# Mutating a minibinder against ribosome-binding factor A

Target, bacterial ribosome-binding factor A: MSERMRRVNEAVRSVVADALGDLQDPRIGLVTVTGVKITPDLREGKVFVSVLGNEKKRRASLAGLESATGFVQARLGRDLRLRRTPALTFEYDPSVEHGVHMSKLIEQLDPGPAPEPDDDEQTG

Starting minibinder: NKKIEKVYKKGRRIYKKRKSKSKKDLSKIINEIIKELFKYFKDDEEDQDELKYLKVLVKQSDKMIAIQILNNLIKILEEILFQ

Structure prediction before any mutation:
Amino acid sequence: MSERMRRVNEAVRSVVADALGDLQDPRIGLVTVTGVKITPDLREGKVFVSVLGNEKKRRASLAGLESATGFVQARLGRDLRLRRTPALTFEYDPSVEHGVHMSKLIEQLDPGPAPEPDDDEQTG
Amino acid sequence: NKKIEKVYKKGRRIYKKRKSKSKKDLSKIINEIIKELFKYFKDDEEDQDELKYLKVLVKQSDKMIAIQILNNLIKILEEILFQ
């Protein structure tokens, strides 16, 4: 029952990721498509994205993606034979940022292998 | 320099064949590019931090995300090489 929608979501995610790779908008930084959720009636879809950088870069990238919605939707309609082309919205996915933050925090708490004879390094 | 151009050409070749490449193959070229970019941006702490972020992201991601990261890195390399 949800297997059809899983296939639709995967197909849309692939086309959207390729389309985003072709964008030339300088506001759009390093963006990755982490997920897609299309409604079963194919009228609407959410594209979840991870954006590298601070909040300012994230806002700029999302603004650029919103401006590119028509381009992405046109690519979607051309490359997929869906009953209709969903209206897309882009949403920030914080899950990748949370994983990266935890890894950086672990690196800061573990200063690496302490050189046993060297007293110059701060050990944790 | 020649190392940047070399990884750019290799990255483009692998990206063209991305659908037939494994996540491991993609991660390998991505890490090669990041290594050269660490050298290129050695005096820029913000760029160093962004490269560290990308290393973690590739490690924790699936093939589709790795493909997207590779394309983004190729764009950075093009900016360095061709403006």

All structures here were computed, and every change in binding reflects how a structure prediction model scored the interface, not a measurement.

## Step 1: Y53I and K75W

Binder Tyr53, in helix 3, became isoleucine, and Lys75, in helix 4, became tryptophan. Neither had known contacts, because the model could not dock the starting design confidently. The pair was predicted to be damaging. The variant also lacked a reliable placement, so the starting design remained the current lead.

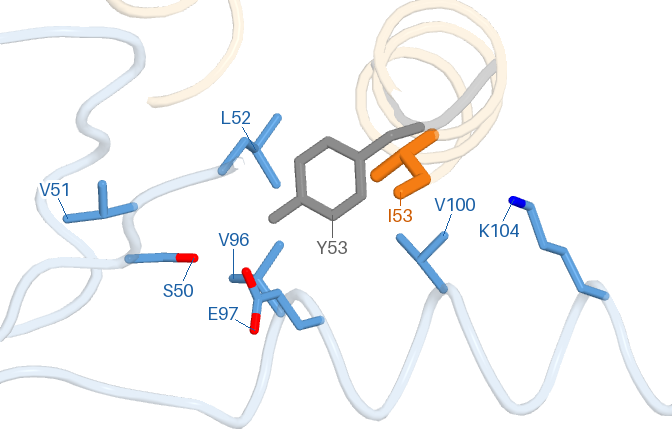
Y53I near target Ser50, Leu52, Val96 and Val100, with the old side chain gray, the new one orange and target residues blue. In every panel, a dashed line is a polar contact in that particular model; the description keeps to bonds found in a majority of the models.

## Step 2: Q60T and Q68I

Two binder glutamines with no established partners, Gln60 in helix 3 and Gln68 in helix 4, became shorter, branched residues. The result was inferior by the score and was dropped. Docking stayed uncertain, leaving no contacts to explain why.

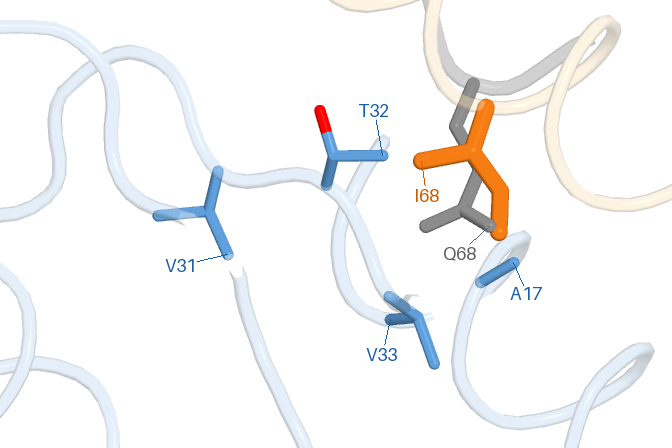
Q68I with target Ala17, Val31, Thr32 and Val33.

## Step 3: D62Y and M64L

Binder Asp62, in a loop, and Met64, in helix 4, likewise had no dependable contacts. With tyrosine and leucine in their places, the design was expected to be a weaker binder. It found no convincing position either, and was discarded.

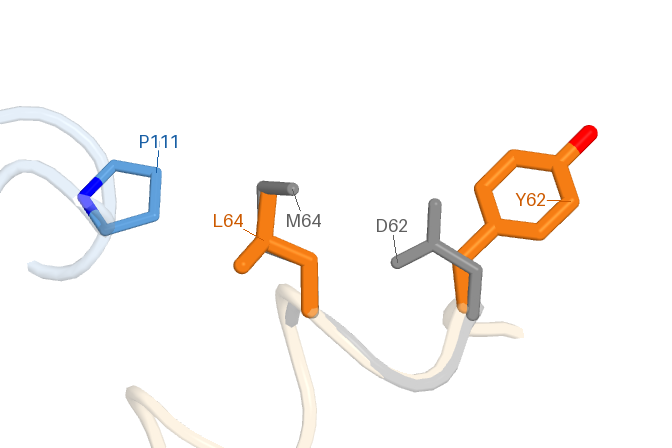
D62Y and M64L, with target Pro111.

## Step 4: L57M and N71R

Binder Leu57 in helix 3 became methionine and Asn71 in helix 4 became arginine, both at sites without known partners. This variant was far superior by the score and became the current lead.

The binder now docked confidently. Its Met57 rested against target Thr32 and Val96, while its Arg71 hydrogen-bonded to the backbone of target Ala17 and lay against Gly21. Arginine's reach probably suited that helix, where glycine leaves the backbone accessible, but this step could not divide the credit between the mutations.

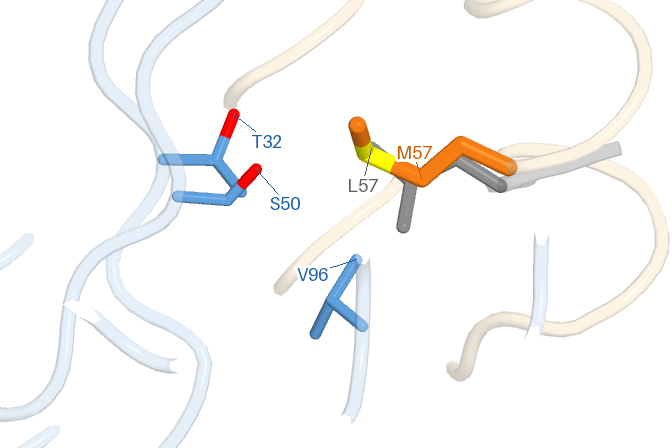
L57M with target Thr32, Ser50 and Val96.

## Step 5: D49K

This mutation reversed the charge of binder Asp49, a helix 3 residue with no persistent target contact. It was predicted to be tolerated, with no real gain, and was not kept. The binder shifted, but lysine found no lasting partner either, suggesting that charge mattered little here.

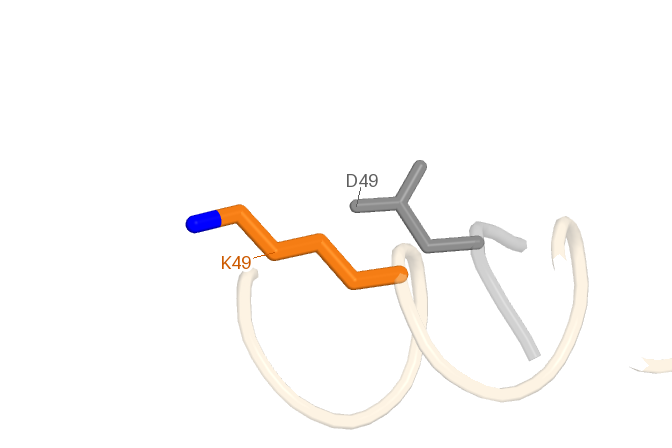
D49K, with no target residue near enough to draw.

## Step 6: F38L and N72E

Binder Phe38, in helix 2, made no regular target contact, whereas Asn72, in helix 4, touched target Leu30 and hydrogen-bonded to the backbone of Val31. Changing both was predicted to be severely damaging, and confident docking vanished. Glutamate cannot donate a hydrogen bond as asparagine can, though shrinking Phe38 might also have disturbed the binder's fold.

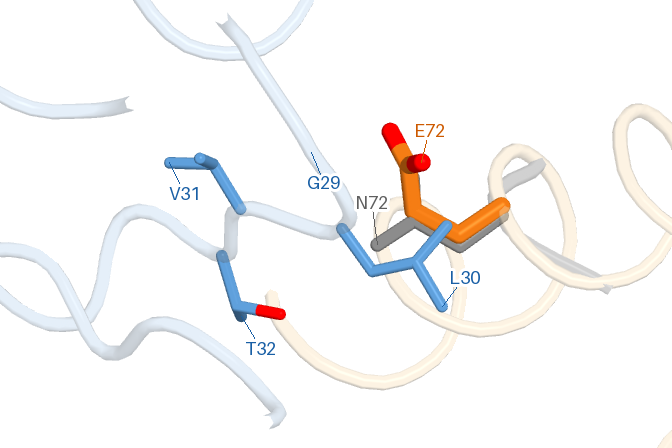
N72E with target Leu30, Val31 and Thr32.

## Step 7: E50L and I65L

Binder Glu50, in helix 3, leaned on target Leu52 and formed a salt bridge with target Lys57. Binder Ile65, in helix 4, met target Thr32. Making both leucine gave a design inferior by the score, so the current lead stood. The leucines still reached target Leu52 and Thr32, but the binder moved and the salt bridge disappeared, a plausible cost.

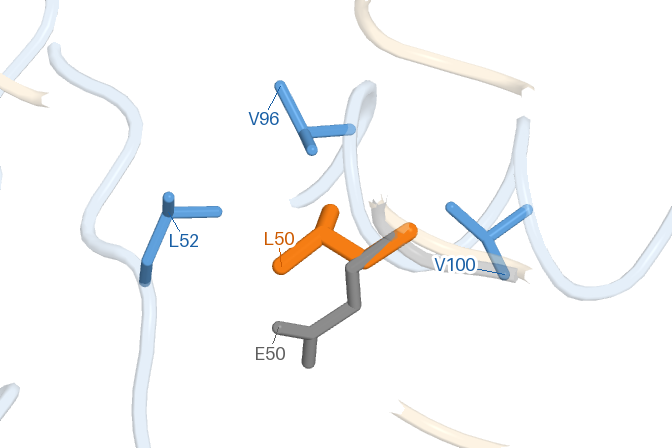
E50L with target Leu52, Val96 and Val100.

## Step 8: R71L

Leucine replaced binder Arg71, which had engaged the target's Ala17 backbone and Gly21. A much weaker binder was expected from this single change, and the model no longer settled on a placement. Leucine is shorter and has no side-chain hydrogen-bond donor, which suggested that arginine's polar tip anchored the binder.

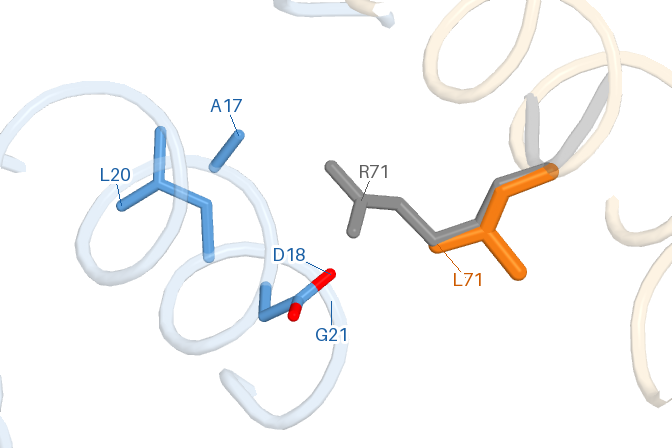
R71L with target Ala17, Asp18, Leu20 and Gly21.

## Step 9: Q60V and Q68S

Binder Gln60 had hydrogen-bonded to target Ser103. Binder Gln68 had nestled among target Ala17, Thr32 and Val33, hydrogen-bonding to the Val33 backbone. The shortened variant was far inferior by the score and had no reliable docking. Serine was probably too short to reach the strand, although valine also removed a polar group.

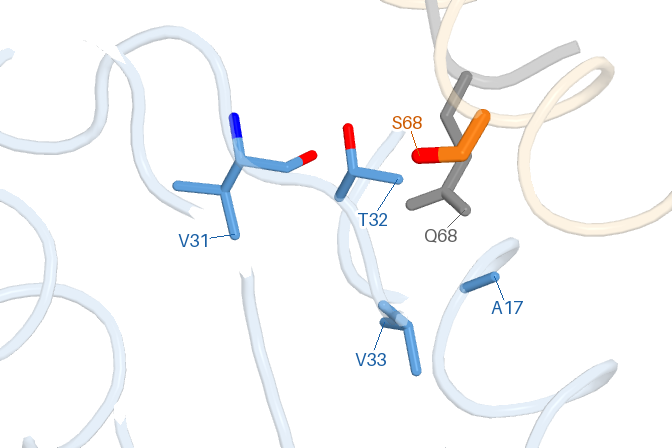
Q68S with target Ala17, Val31, Thr32 and Val33.

## Step 10: D62H

Histidine took the place of binder Asp62, the loop residue that formed a salt bridge with target Arg13. The mutation was predicted to be highly damaging, and the placement became uncertain. Histidine offers arginine no negative charge, so the lost pairing was the likely cause.

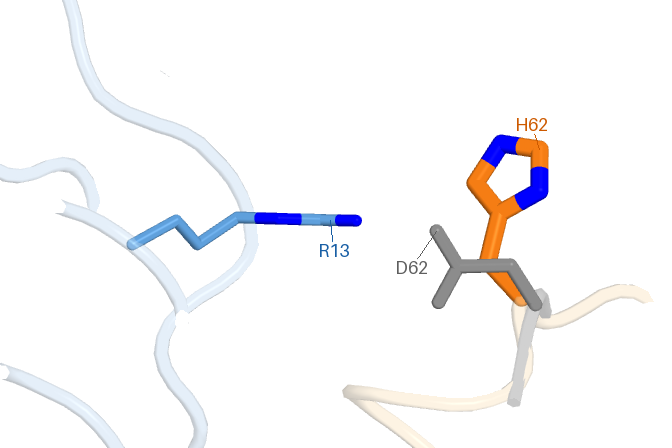
D62H with target Arg13.

## Step 11: I65L and Q68K

Binder Ile65 had touched target Thr32, and Gln68 had bonded to the backbone of target Val33. With leucine and lysine there, the design was expected to bind far more weakly and could not be docked with confidence. Since I65L had been compatible with docking in step 7, suspicion fell on lysine, which brought a charge into a close-packed site.

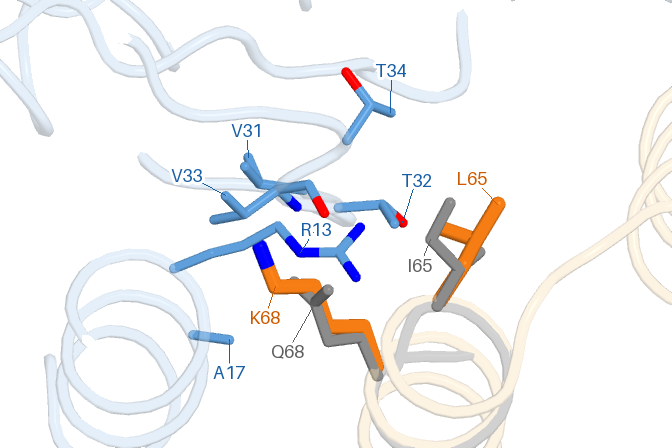
I65L and Q68K with target Arg13, Ala17, Thr32 and Val33.

## Step 12: K55F and Q68S

Binder Lys55, in helix 3, had no consistent target contact, while Gln68 spanned the target's Ala17 and its strand at Val33. By the score, this pair was greatly inferior. As in step 9, no dependable complex emerged, pointing to the shared Q68S without isolating it.

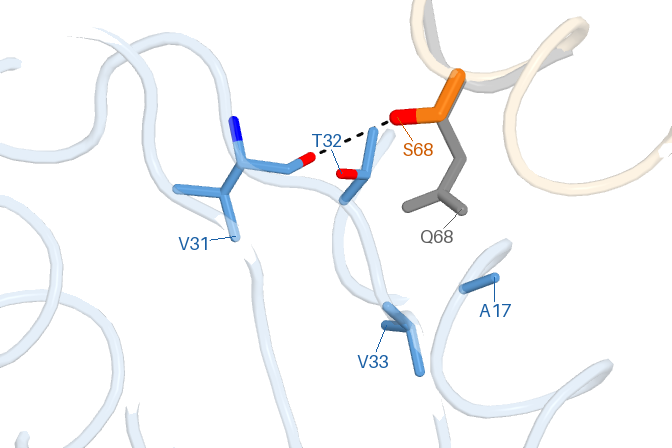
Q68S beside target Ala17, Thr32 and Val33.

## Step 13: I76T

Binder Ile76, in helix 4, had pressed against target Leu30. Replacing it with threonine was predicted to be very damaging. The binder shifted and threonine only grazed Leu30, presumably being too small and polar to cover that hydrophobic side chain.

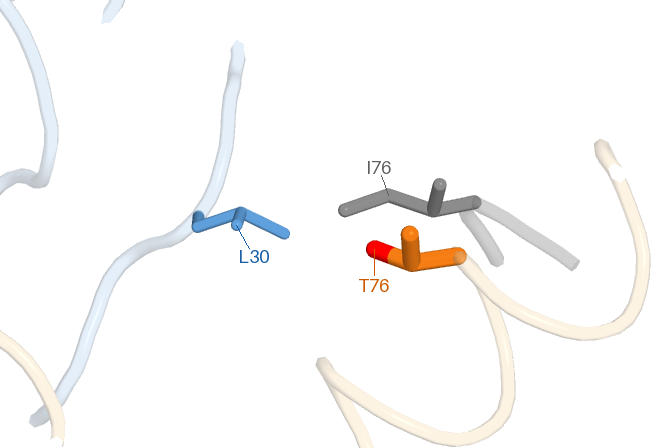
I76T with target Leu30.

## Step 14: K35Q and R71A

Binder Lys35, in helix 2, had touched Glu121 near the target's C-terminus, and Arg71 had held the target's Ala17 backbone. The double mutant was expected to be a far weaker binder and lost its defined placement. Given step 8, removing arginine could have sufficed, leaving the effect of K35Q unknown.

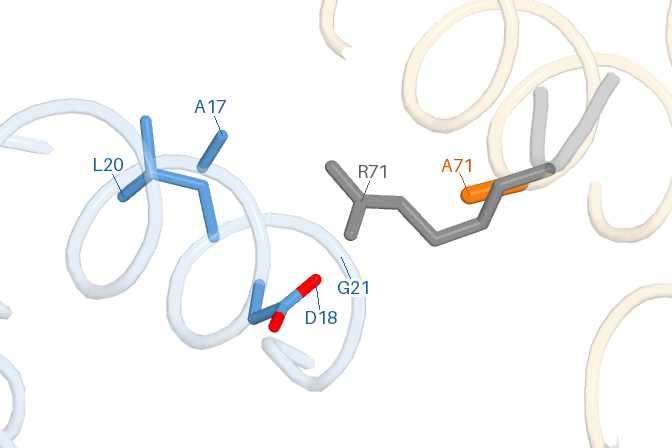
R71A with target Ala17, Asp18, Leu20 and Gly21.

## Step 15: I65H and Q68F

Rings replaced binder Ile65 and Gln68, both of which had contacted target Thr32. The combination was predicted to be strongly damaging, with no trustworthy docking. The rings may have crowded the target's strand, and phenylalanine could not supply glutamine's hydrogen bond.

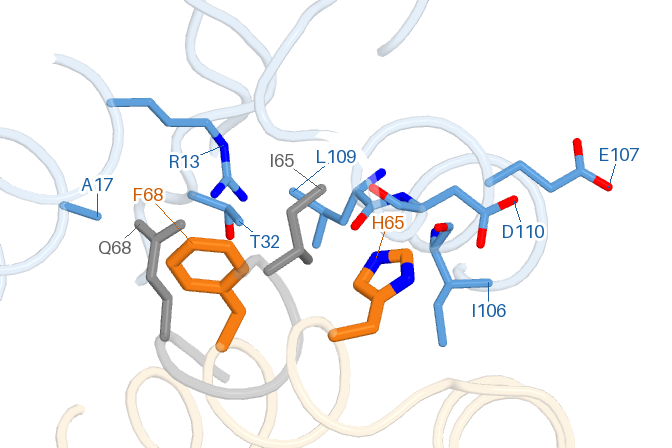
I65H and Q68F with target Arg13, Ala17, Thr32 and Ile106.

## Step 16: Q60Y

Tyrosine replaced binder Gln60, the hydrogen-bond partner of target Ser103. The mutation was predicted to be advantageous, and the variant became the current lead. The binder shifted, and its Tyr60 merely brushed Ser103. The hydrogen bond thus appeared dispensable, but the contacts did not explain the gain.

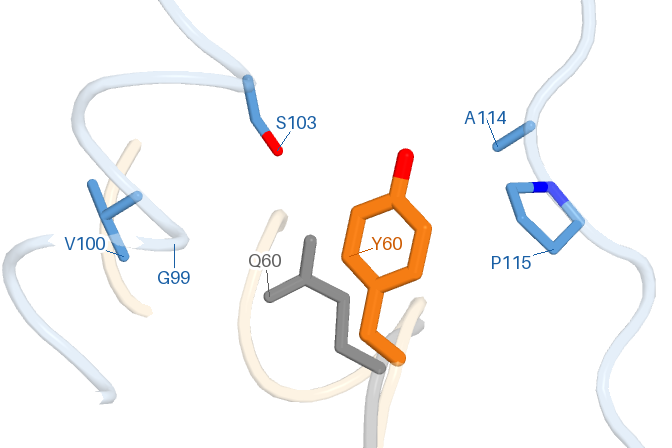
Q60Y with target Gly99, Val100 and Ser103.

## Step 17: M64L

Binder Met64, which lay along target Arg13, Ser14 and Ala17, became leucine. This design was superior by the score and took over as the current lead. Leucine kept the same three neighbors, and its less flexible side chain may have fitted the helix surface more neatly. In step 3, the same mutation had come with D62Y, in a binder that lacked a confident placement.

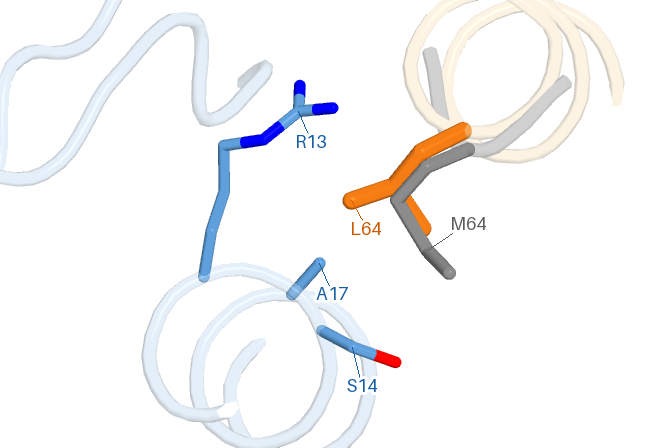
M64L with target Arg13, Ser14 and Ala17.

## Step 18: M57S

Binder Met57, which rested on target Thr32 and Val96, was trimmed to serine. The design was essentially level by the score, and the mutation was not adopted.

Serine made no lasting contact, but the binder moved. Its Asp49 met target Lys104, its Tyr53 met target Gly99, and its Asn72 gained a hydrogen bond to target Thr32. These additions may have offset the lost packing.

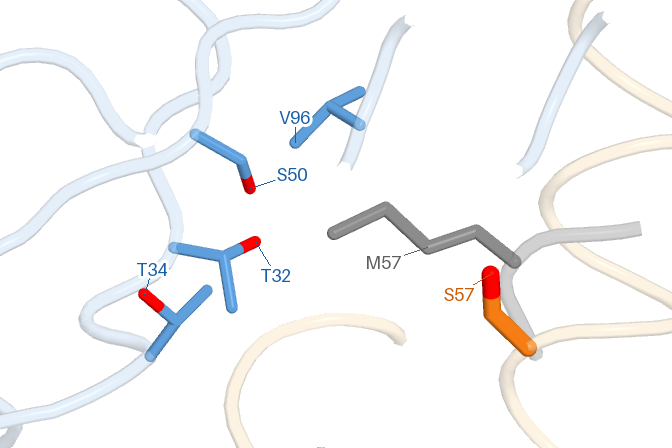
M57S with target Thr32, Thr34, Ser50 and Val96.

## The final design

The best design carried L57M, Q60Y, M64L and N71R. It docked confidently and was expected to be a much stronger binder than the starting design.

Final sequence: NKKIEKVYKKGRRIYKKRKSKSKKDLSKIINEIIKELFKYFKDDEEDQDELKYLKVMVKYSDKLIAIQILRNLIKILEEILFQ

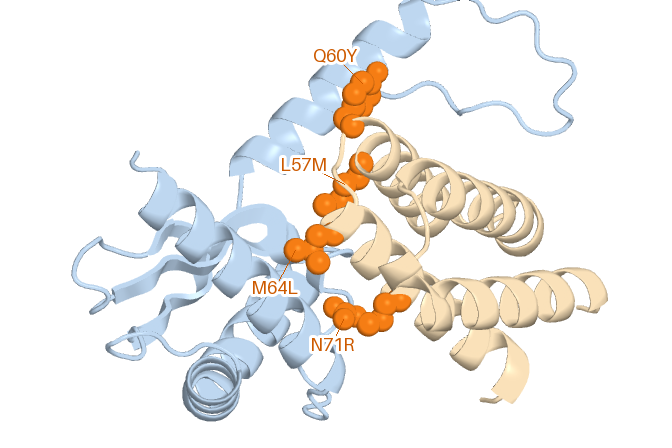
The final complex, with the target pale blue, the binder pale orange and the mutated side chains as orange spheres.

## What this target wants from a binder

The predictions favor polar anchors on and beside binder helix 4: a long hydrogen-bond donor at 71 for the target's Ala17 backbone, and a negative charge at 62 for target Arg13. Binder Gln68 and Asn72, which bond to the backbone of target Val33 and Val31, also look worth keeping, though neither was mutated alone.

Around these anchors, the model prefers hydrophobic packing, with binder Leu64 against the target helix and Ile76 on target Leu30. Binder Ile65 adds contact with target Thr32.

On binder helix 3, Glu50, Tyr53, Leu54 and Val56 together cover target Leu52, Val96, Val100 and Ser103, with Tyr53 also hydrogen-bonding to target Ser50. Binder positions 49 and 57 look permissive, and tyrosine is favored over glutamine at 60.

The predictions argue against removing the charge at binder position 62, putting a short nonpolar residue at 71 or a small polar one at 76, and, less conclusively, replacing Gln68.